# Designing a minibinder for a PTS EIIA protein

Our target is a PTS EIIA type-1 domain-containing protein from the Terrabacteria group.

Target sequence: MKVSYVAPIKGEHLDISLAPDETFREGLLGPGFVIYPKDHQVYAPIDGKISLLFPTHHAIAITDAHGLNILIHVGFGTVDLKGEGFTVHKKLHDDVKQGDLILSFDYAFLREHAFSLATAVVFLQKKVLTIIDQKEINQYTHMTLNIE

Starting binder: QEEEEEEEVEVFILLLKIFFRELVKDAKKNGKDIKKLKAEFRKKAKEMLKQFNFSPETAKKVRDKFEHIIHKV

Predicted starting complex, target first:
């Protein structure tokens, strides 16, 4: 299935196997990326609906019209912050378009208190991700993905 | 319609497992009591469950599944 994807945050996309957290690094959740952020604002990478907001505000799930589930997980060692440093800009079940602002975080606060600022983007329950095309537009990575 | 709800349940359970693993790691790092960890997870899992509009029957299945997840710890 082909997916139009825009980076949810500025930063280099690395394979999820390079995540600083074993749960994500192992790839059992699905394929994806880890991004070390160069900004503090997080945008919807696809069109869809907000399908889950973690109570600690560090992670959001978006579900597209085809049932594709994307988890955006900001930082590691952030659950113990209990939502401090995060601002959620969307409500559960809101429709989002690619590029809509969904989450912001206090970069300095997270840098001081989190284990890592790395942001994981995981295509849940999928097995294979292939980058068909990639380009940079205004410092954001745009990709066409094939996801199986 | 039942197939779509079952798929939604599976994704929700996966998200609960991610969250629970994070709470377990936090508890080990900070020396938290396992009983307090389980109580915290139950409270947060109920908050996450309220985000979905599952039928009462499906919500019961989901609650049974996260109790099973907790029991393994």

Every structure and binding outcome here is predicted from a modeled interface, not measured.

## 1. Position 14

When lysine in place of Leu14 enters the starting binder, our first baseline, predicted binding weakens. Leucine rests against target Leu124; lysine instead reaches target Gln125 and Leu29, hydrogen-bonding to the latter's backbone. In this setting, the new contacts may not repay the lost packing.

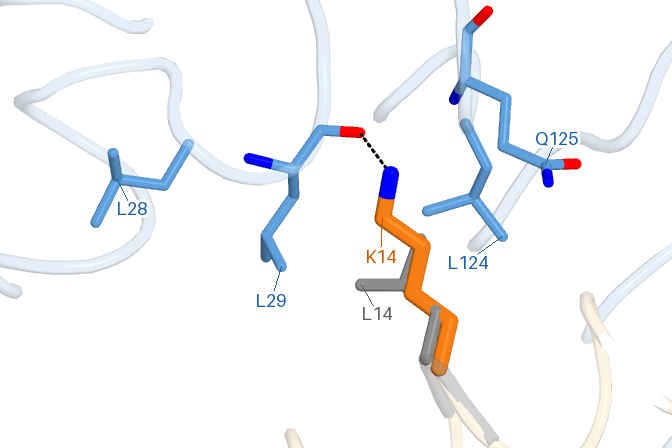
Lysine (orange) in place of Leu14 (gray), with target Leu29, Leu124 and Gln125 (blue). These views use one predicted model apiece and draw its polar contacts as dashes; some don't hold up in repeat predictions, and the text doesn't count them.

## 2. Positions 18, 21 and 51

What valine in place of Ile18, glutamine in place of Arg21 and asparagine in place of Gln51 produce is essentially unaltered predicted binding. Valine trades target Phe24 for Phe54, and hydrogen bonds to target Thr23 and Leu53 disappear. The contacts don't explain this tolerance, and we keep the baseline.

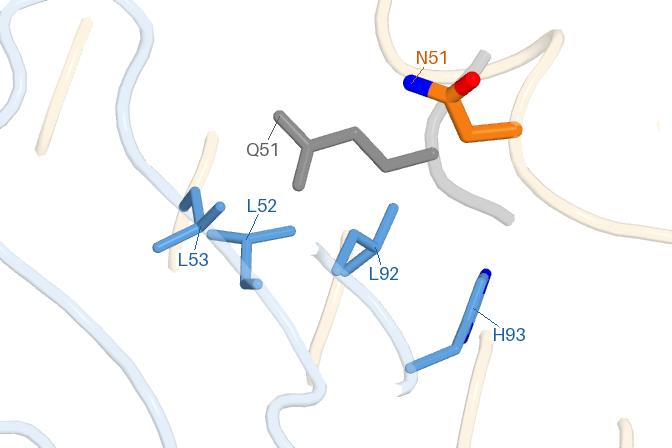
Asparagine in place of Gln51, with target Leu53, Leu92 and His93.

## 3. Positions 19, 29 and 47

The complex with tyrosine in place of Phe19, methionine in place of Lys29 and glutamine in place of Glu47 is likely looser. Phe19 normally nestles among target Phe54, Pro55, Thr56 and Val79. An added hydroxyl might fit poorly there, but this triple variant cannot be placed reliably.

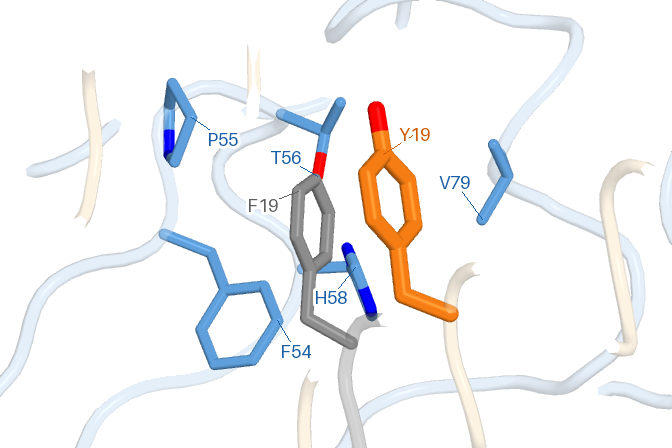
Tyrosine in place of Phe19, with target Phe54, Thr56 and Val79.

## 4. Position 12

With aspartate in place of Phe12, the binder is predicted to bind less avidly. Packing against target Leu52 disappears, as does binder Leu14's contact with target Leu124. A short, charged side chain is probably a poor substitute beside this hydrophobic patch.

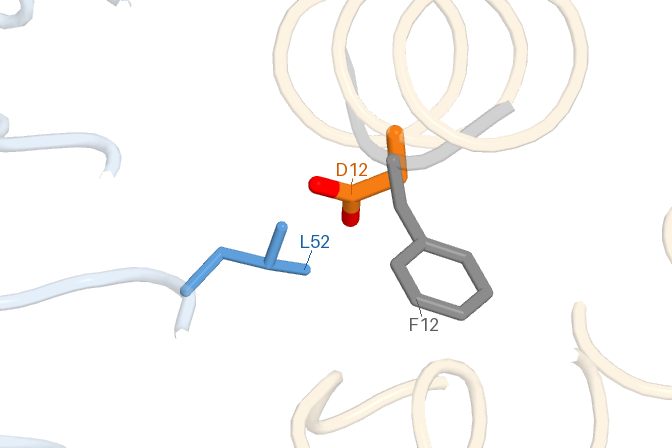
Aspartate in place of Phe12, with target Leu52.

## 5. Positions 15, 22 and 52

Take methionine in place of Leu15, alanine in place of Glu22 and methionine in place of Phe52: predicted affinity falls sharply. No dependable pose emerges. Alanine cannot make Glu22's hydrogen bonds to target His58 and His73, though altered packing around target Leu52 could also contribute.

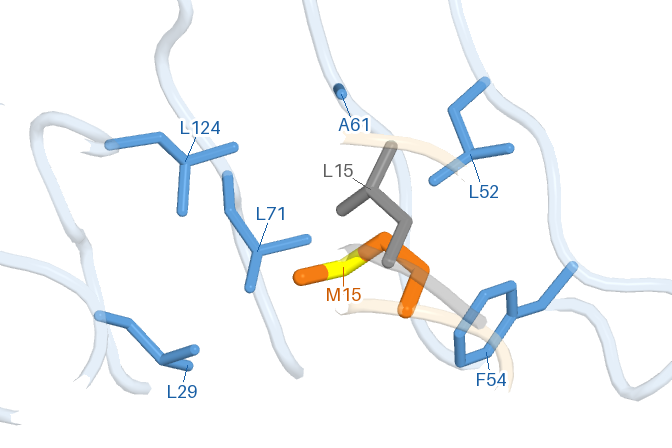
Methionine in place of Leu15, with target Leu52, Phe54 and Leu124.

## 6. Position 44

When we introduce tyrosine in place of Lys44, predicted binding improves. Lysine touches only target Pro55, while tyrosine covers Thr56 too. An aromatic ring offers a broad face for packing against proline, which plausibly explains the gain. This becomes our baseline.

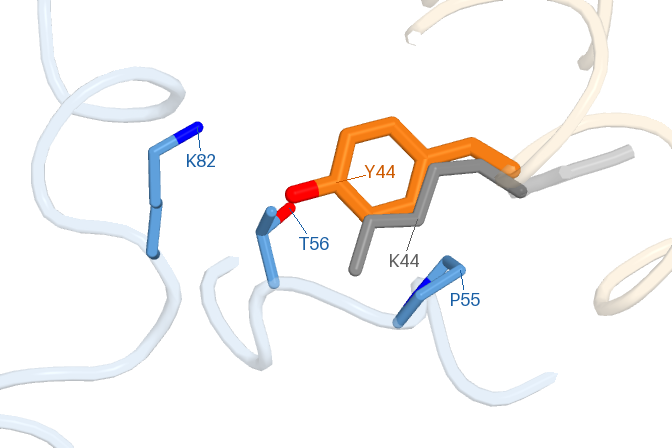
Tyrosine in place of Lys44, with target Pro55 and Thr56.

## 7. Position 22

What lysine in place of Glu22 produces is far weaker predicted binding, with an uncertain pose. Glutamate can accept hydrogen bonds from target His58 and His73; lysine's charged amine cannot. Because this mutation stands alone, it suggests that the histidine pair wants a carboxylate.

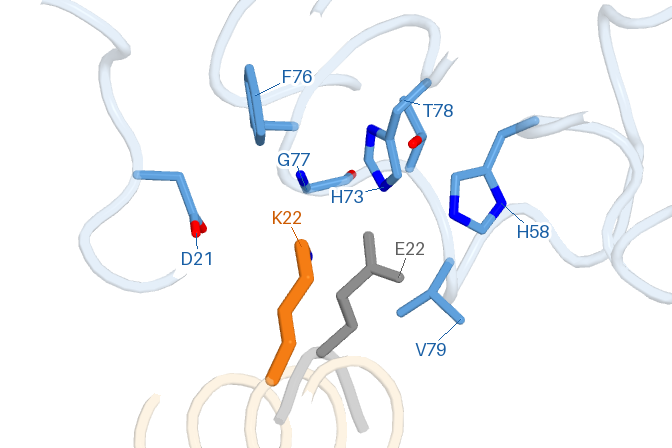
Lysine in place of Glu22, overlaid on the earlier pose, with target His58 and His73.

## 8. Positions 10, 51 and 52

The complex bearing lysine in place of Glu10, histidine in place of Gln51 and leucine in place of Phe52 is predicted to be much looser. The original residues hydrogen-bond to target Gln125 and Leu53 and lean against Leu52. Without a trustworthy new pose, we cannot say which interaction suffers.

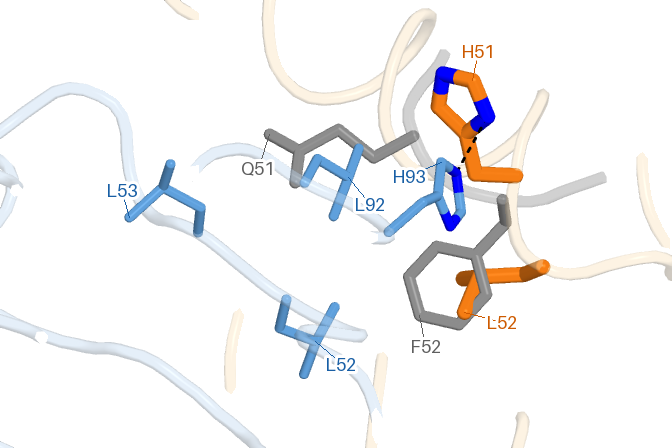
Histidine and leucine in place of Gln51 and Phe52, with target Leu52 and Leu53.

## 9. Positions 15 and 26

With isoleucine in place of Leu15 and serine in place of Asp26, we expect more avid binding. Isoleucine keeps most of the hydrophobic contacts, losing target Leu71. Serine replaces a negative charge beside target Asp80 with a hydrogen bond. Relieved repulsion is plausible, although neither mutation is isolated. Both carry forward.

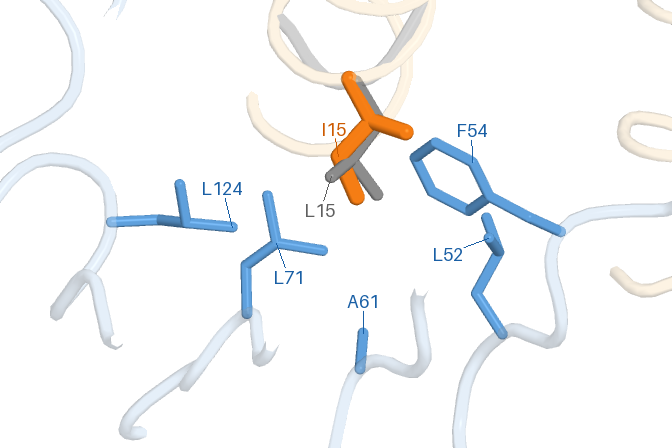
Isoleucine in place of Leu15, with target Leu52, Phe54 and Leu71.

## 10. Positions 14, 18 and 56

Consider lysine in place of Leu14, leucine in place of Ile18 and glutamate in place of Pro56: predicted affinity improves, and all three join the baseline. Lysine bonds to target Leu28's backbone, leucine adds target Thr23 to its contacts, and glutamate has no lasting partner. Binder Phe12 leaves target Leu52. Notice that Lys14 alone was unfavorable earlier, so context or its companions may compensate.

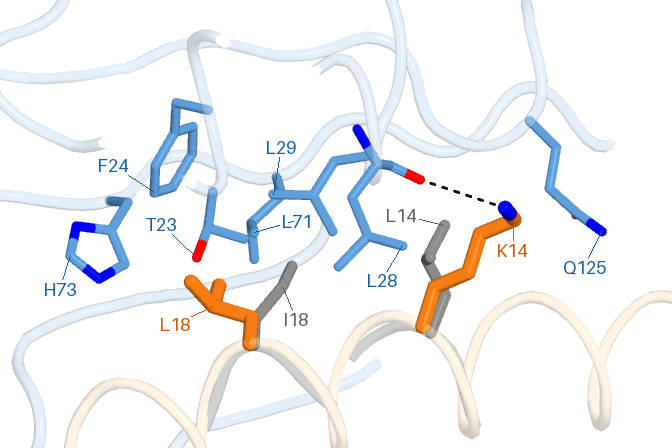
Lysine and leucine in place of Leu14 and Ile18, with target Thr23, Phe24 and Leu28.

## 11. Positions 7, 18 and 21

When the baseline receives aspartate in place of Glu7, isoleucine in place of Leu18 and lysine in place of Arg21, predicted binding weakens. Position 18 lets go of target Thr23, and position 21 loses its bonds to target Thr23 and Glu26. A new backbone hydrogen bond from Asp7 to target Gln125 apparently cannot compensate.

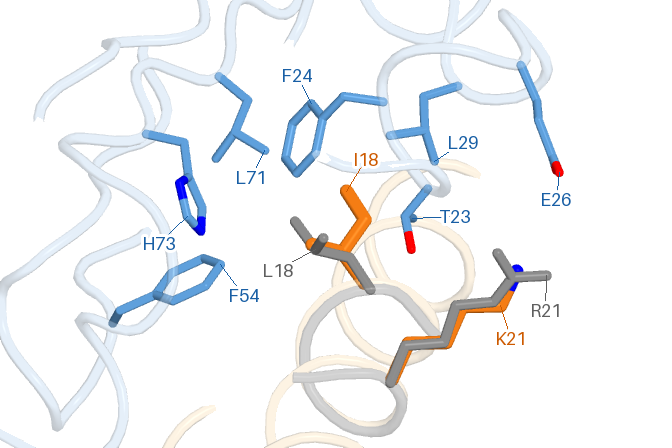
Isoleucine and lysine in place of Leu18 and Arg21, with target Thr23 and Glu26.

## 12. Positions 19, 22 and 23

What histidine in place of Phe19, methionine in place of Glu22 and valine in place of Leu23 produce is much weaker predicted binding. Binder His19 takes over the hydrogen bonds to target His58 and His73, while binder Ile15 loses target Leu52 and Leu124. Simply bonding to those histidines seems insufficient.

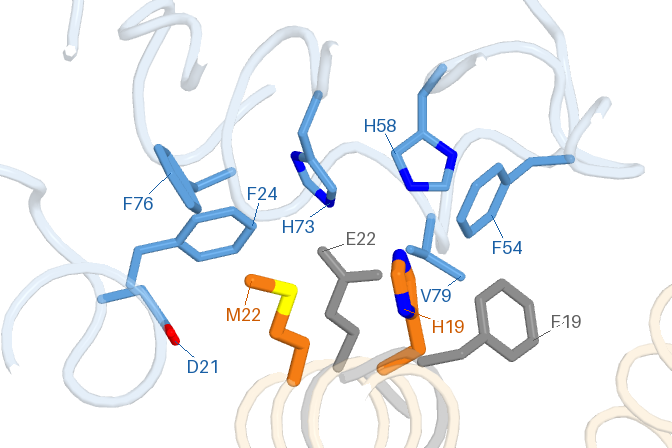
Histidine and methionine in place of Phe19 and Glu22, with target His58 and His73.

## 13. Positions 22, 23 and 51

The complex with phenylalanine in place of both Glu22 and Leu23, and glutamate in place of Gln51, is computed to be far looser. Its geometry is unresolved. We can again suspect the missing carboxylate at the target's histidines, without clearing the other mutations.

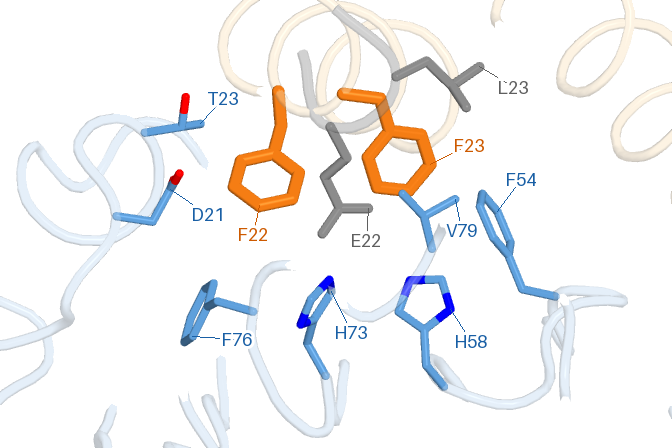
Phenylalanines in place of Glu22 and Leu23, with target His58, His73 and Val79.

## 14. Position 51

With tyrosine in place of Gln51, the binder is expected to bind far less avidly. Tyrosine keeps target Leu92 but loses Leu52 and the hydrogen bond to Leu53's backbone. Asparagine lost these too in variant 2 without evident cost, so bulk may be the problem. Consistent with that, binder Leu18 and Met48 also lose contacts.

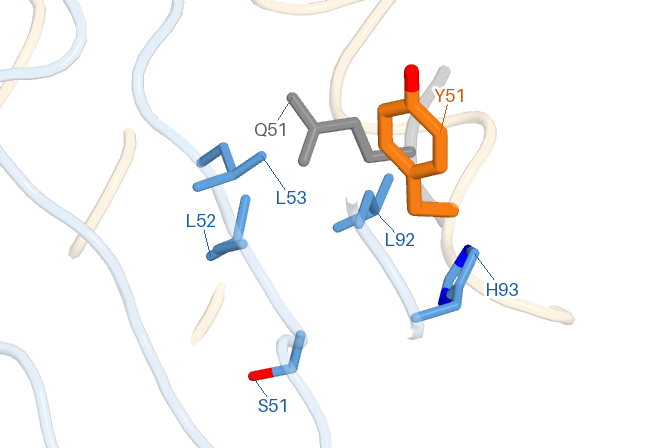
Tyrosine in place of Gln51, with target Leu52, Leu53 and Leu92.

## 15. Positions 1, 26 and 36

Now take serine in place of Gln1, alanine in place of Ser26 and aspartate in place of Lys36: predicted affinity improves. Alanine sits against target Asp80, and binder Asn30 supplies a hydrogen bond where Ser26 did. Positions 1 and 36 make no stable target contact but could matter indirectly. We keep all three.

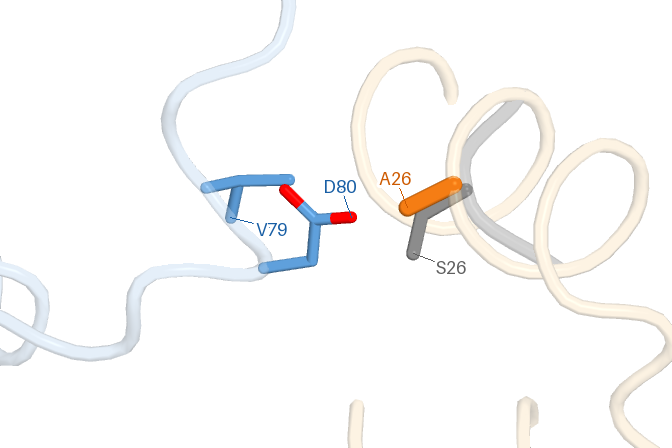
Alanine in place of Ser26, with target Val79 and Asp80.

## 16. Position 21

When we introduce serine in place of Arg21, predicted binding is essentially unchanged, and the baseline stays. The hydrogen bond to target Thr23 and salt bridge to target Glu26 both go. They appear dispensable, perhaps because water competes for these polar groups.

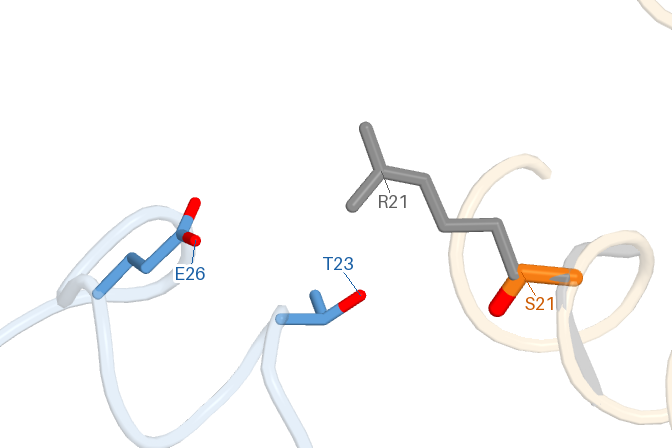
Serine in place of Arg21, with target Thr23 and Glu26.

## 17. Position 17

What arginine in place of Lys17 produces is about the same predicted binding, so lysine stays. Lysine only grazes target Leu28, and arginine finds no regular partner. Binder Arg21's salt bridge disappears, again without apparent cost.

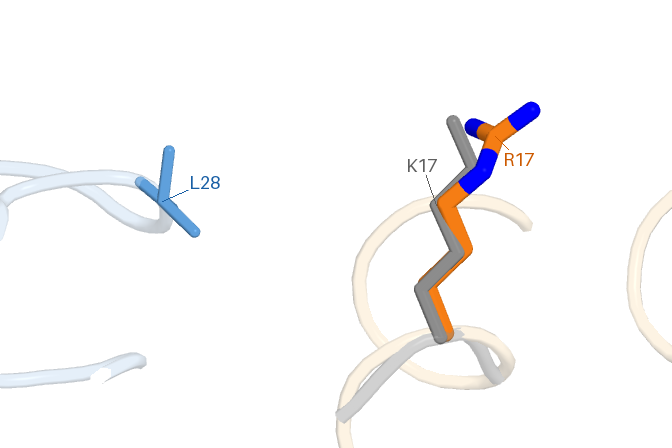
Arginine in place of Lys17, with target Leu28.

## 18. Positions 5, 39 and 44

The complex bearing asparagine in place of Glu5, lysine in place of Ala39 and phenylalanine in place of Tyr44 is predicted to be looser. Of these, only position 44 engages the target, keeping Pro55 but exchanging Thr56 for Phe54. Tyrosine's hydroxyl may help position the ring, though this variant doesn't isolate it.

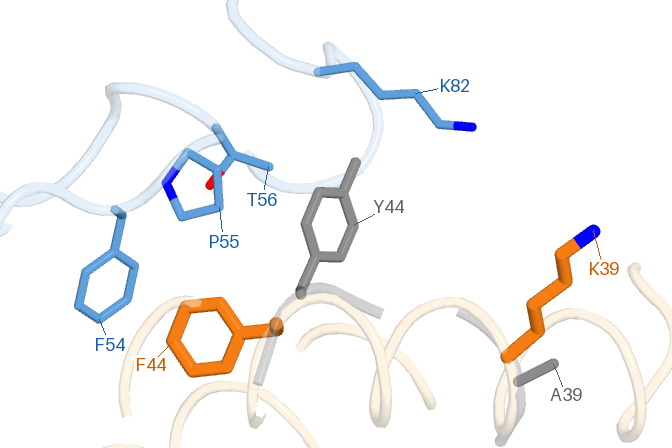
Lysine and phenylalanine in place of Ala39 and Tyr44, with target Phe54, Pro55 and Thr56.

## 19. Position 66

With arginine in place of Phe66, we expect the binder to bind much as before. Neither side chain, on the binder's third helix, holds a contact with the target. The baseline stands.

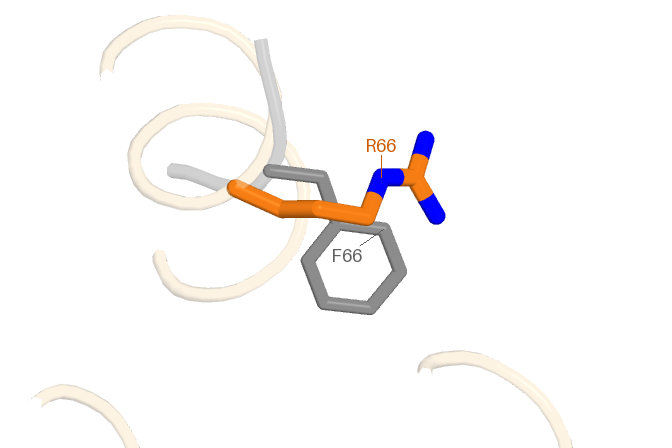
Arginine in place of Phe66, with no target residue nearby.

## What this target wants

Our best design is variant 15, predicted to bind far better than the start. It carries Ser1, Lys14, Ile15, Leu18, Ala26, Asp36, Tyr44 and Glu56.

Final sequence: SEEEEEEEVEVFIKILKLFFRELVKAAKKNGKDIKDLKAEFRKYAKEMLKQFNFSEETAKKVRDKFEHIIHKV

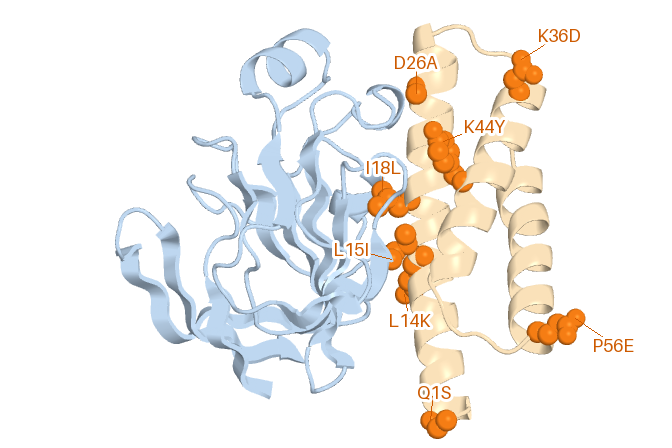
The final complex, with the target pale blue, the binder pale orange and mutated side chains as orange spheres.

On the binder's first helix, the predictions favor Glu22 facing target His58 and His73; every variant replacing it fares far worse. Around it, they favor hydrophobic Ile15, Leu18 and Phe19, covering target Phe24, Leu29, Leu52, Phe54 and Val79. Position 26, beside target Asp80, seems best small and uncharged.

On the second helix, they favor Tyr44 against target Pro55 and Thr56, with Met48 packing alongside and a modest amide side chain at 51. Binder positions 17, 21 and 66 appear more forgiving. What the predictions tell us to avoid is losing the carboxylate at 22, putting a bulky ring at 51, or placing aspartate at 12 and probably at 26.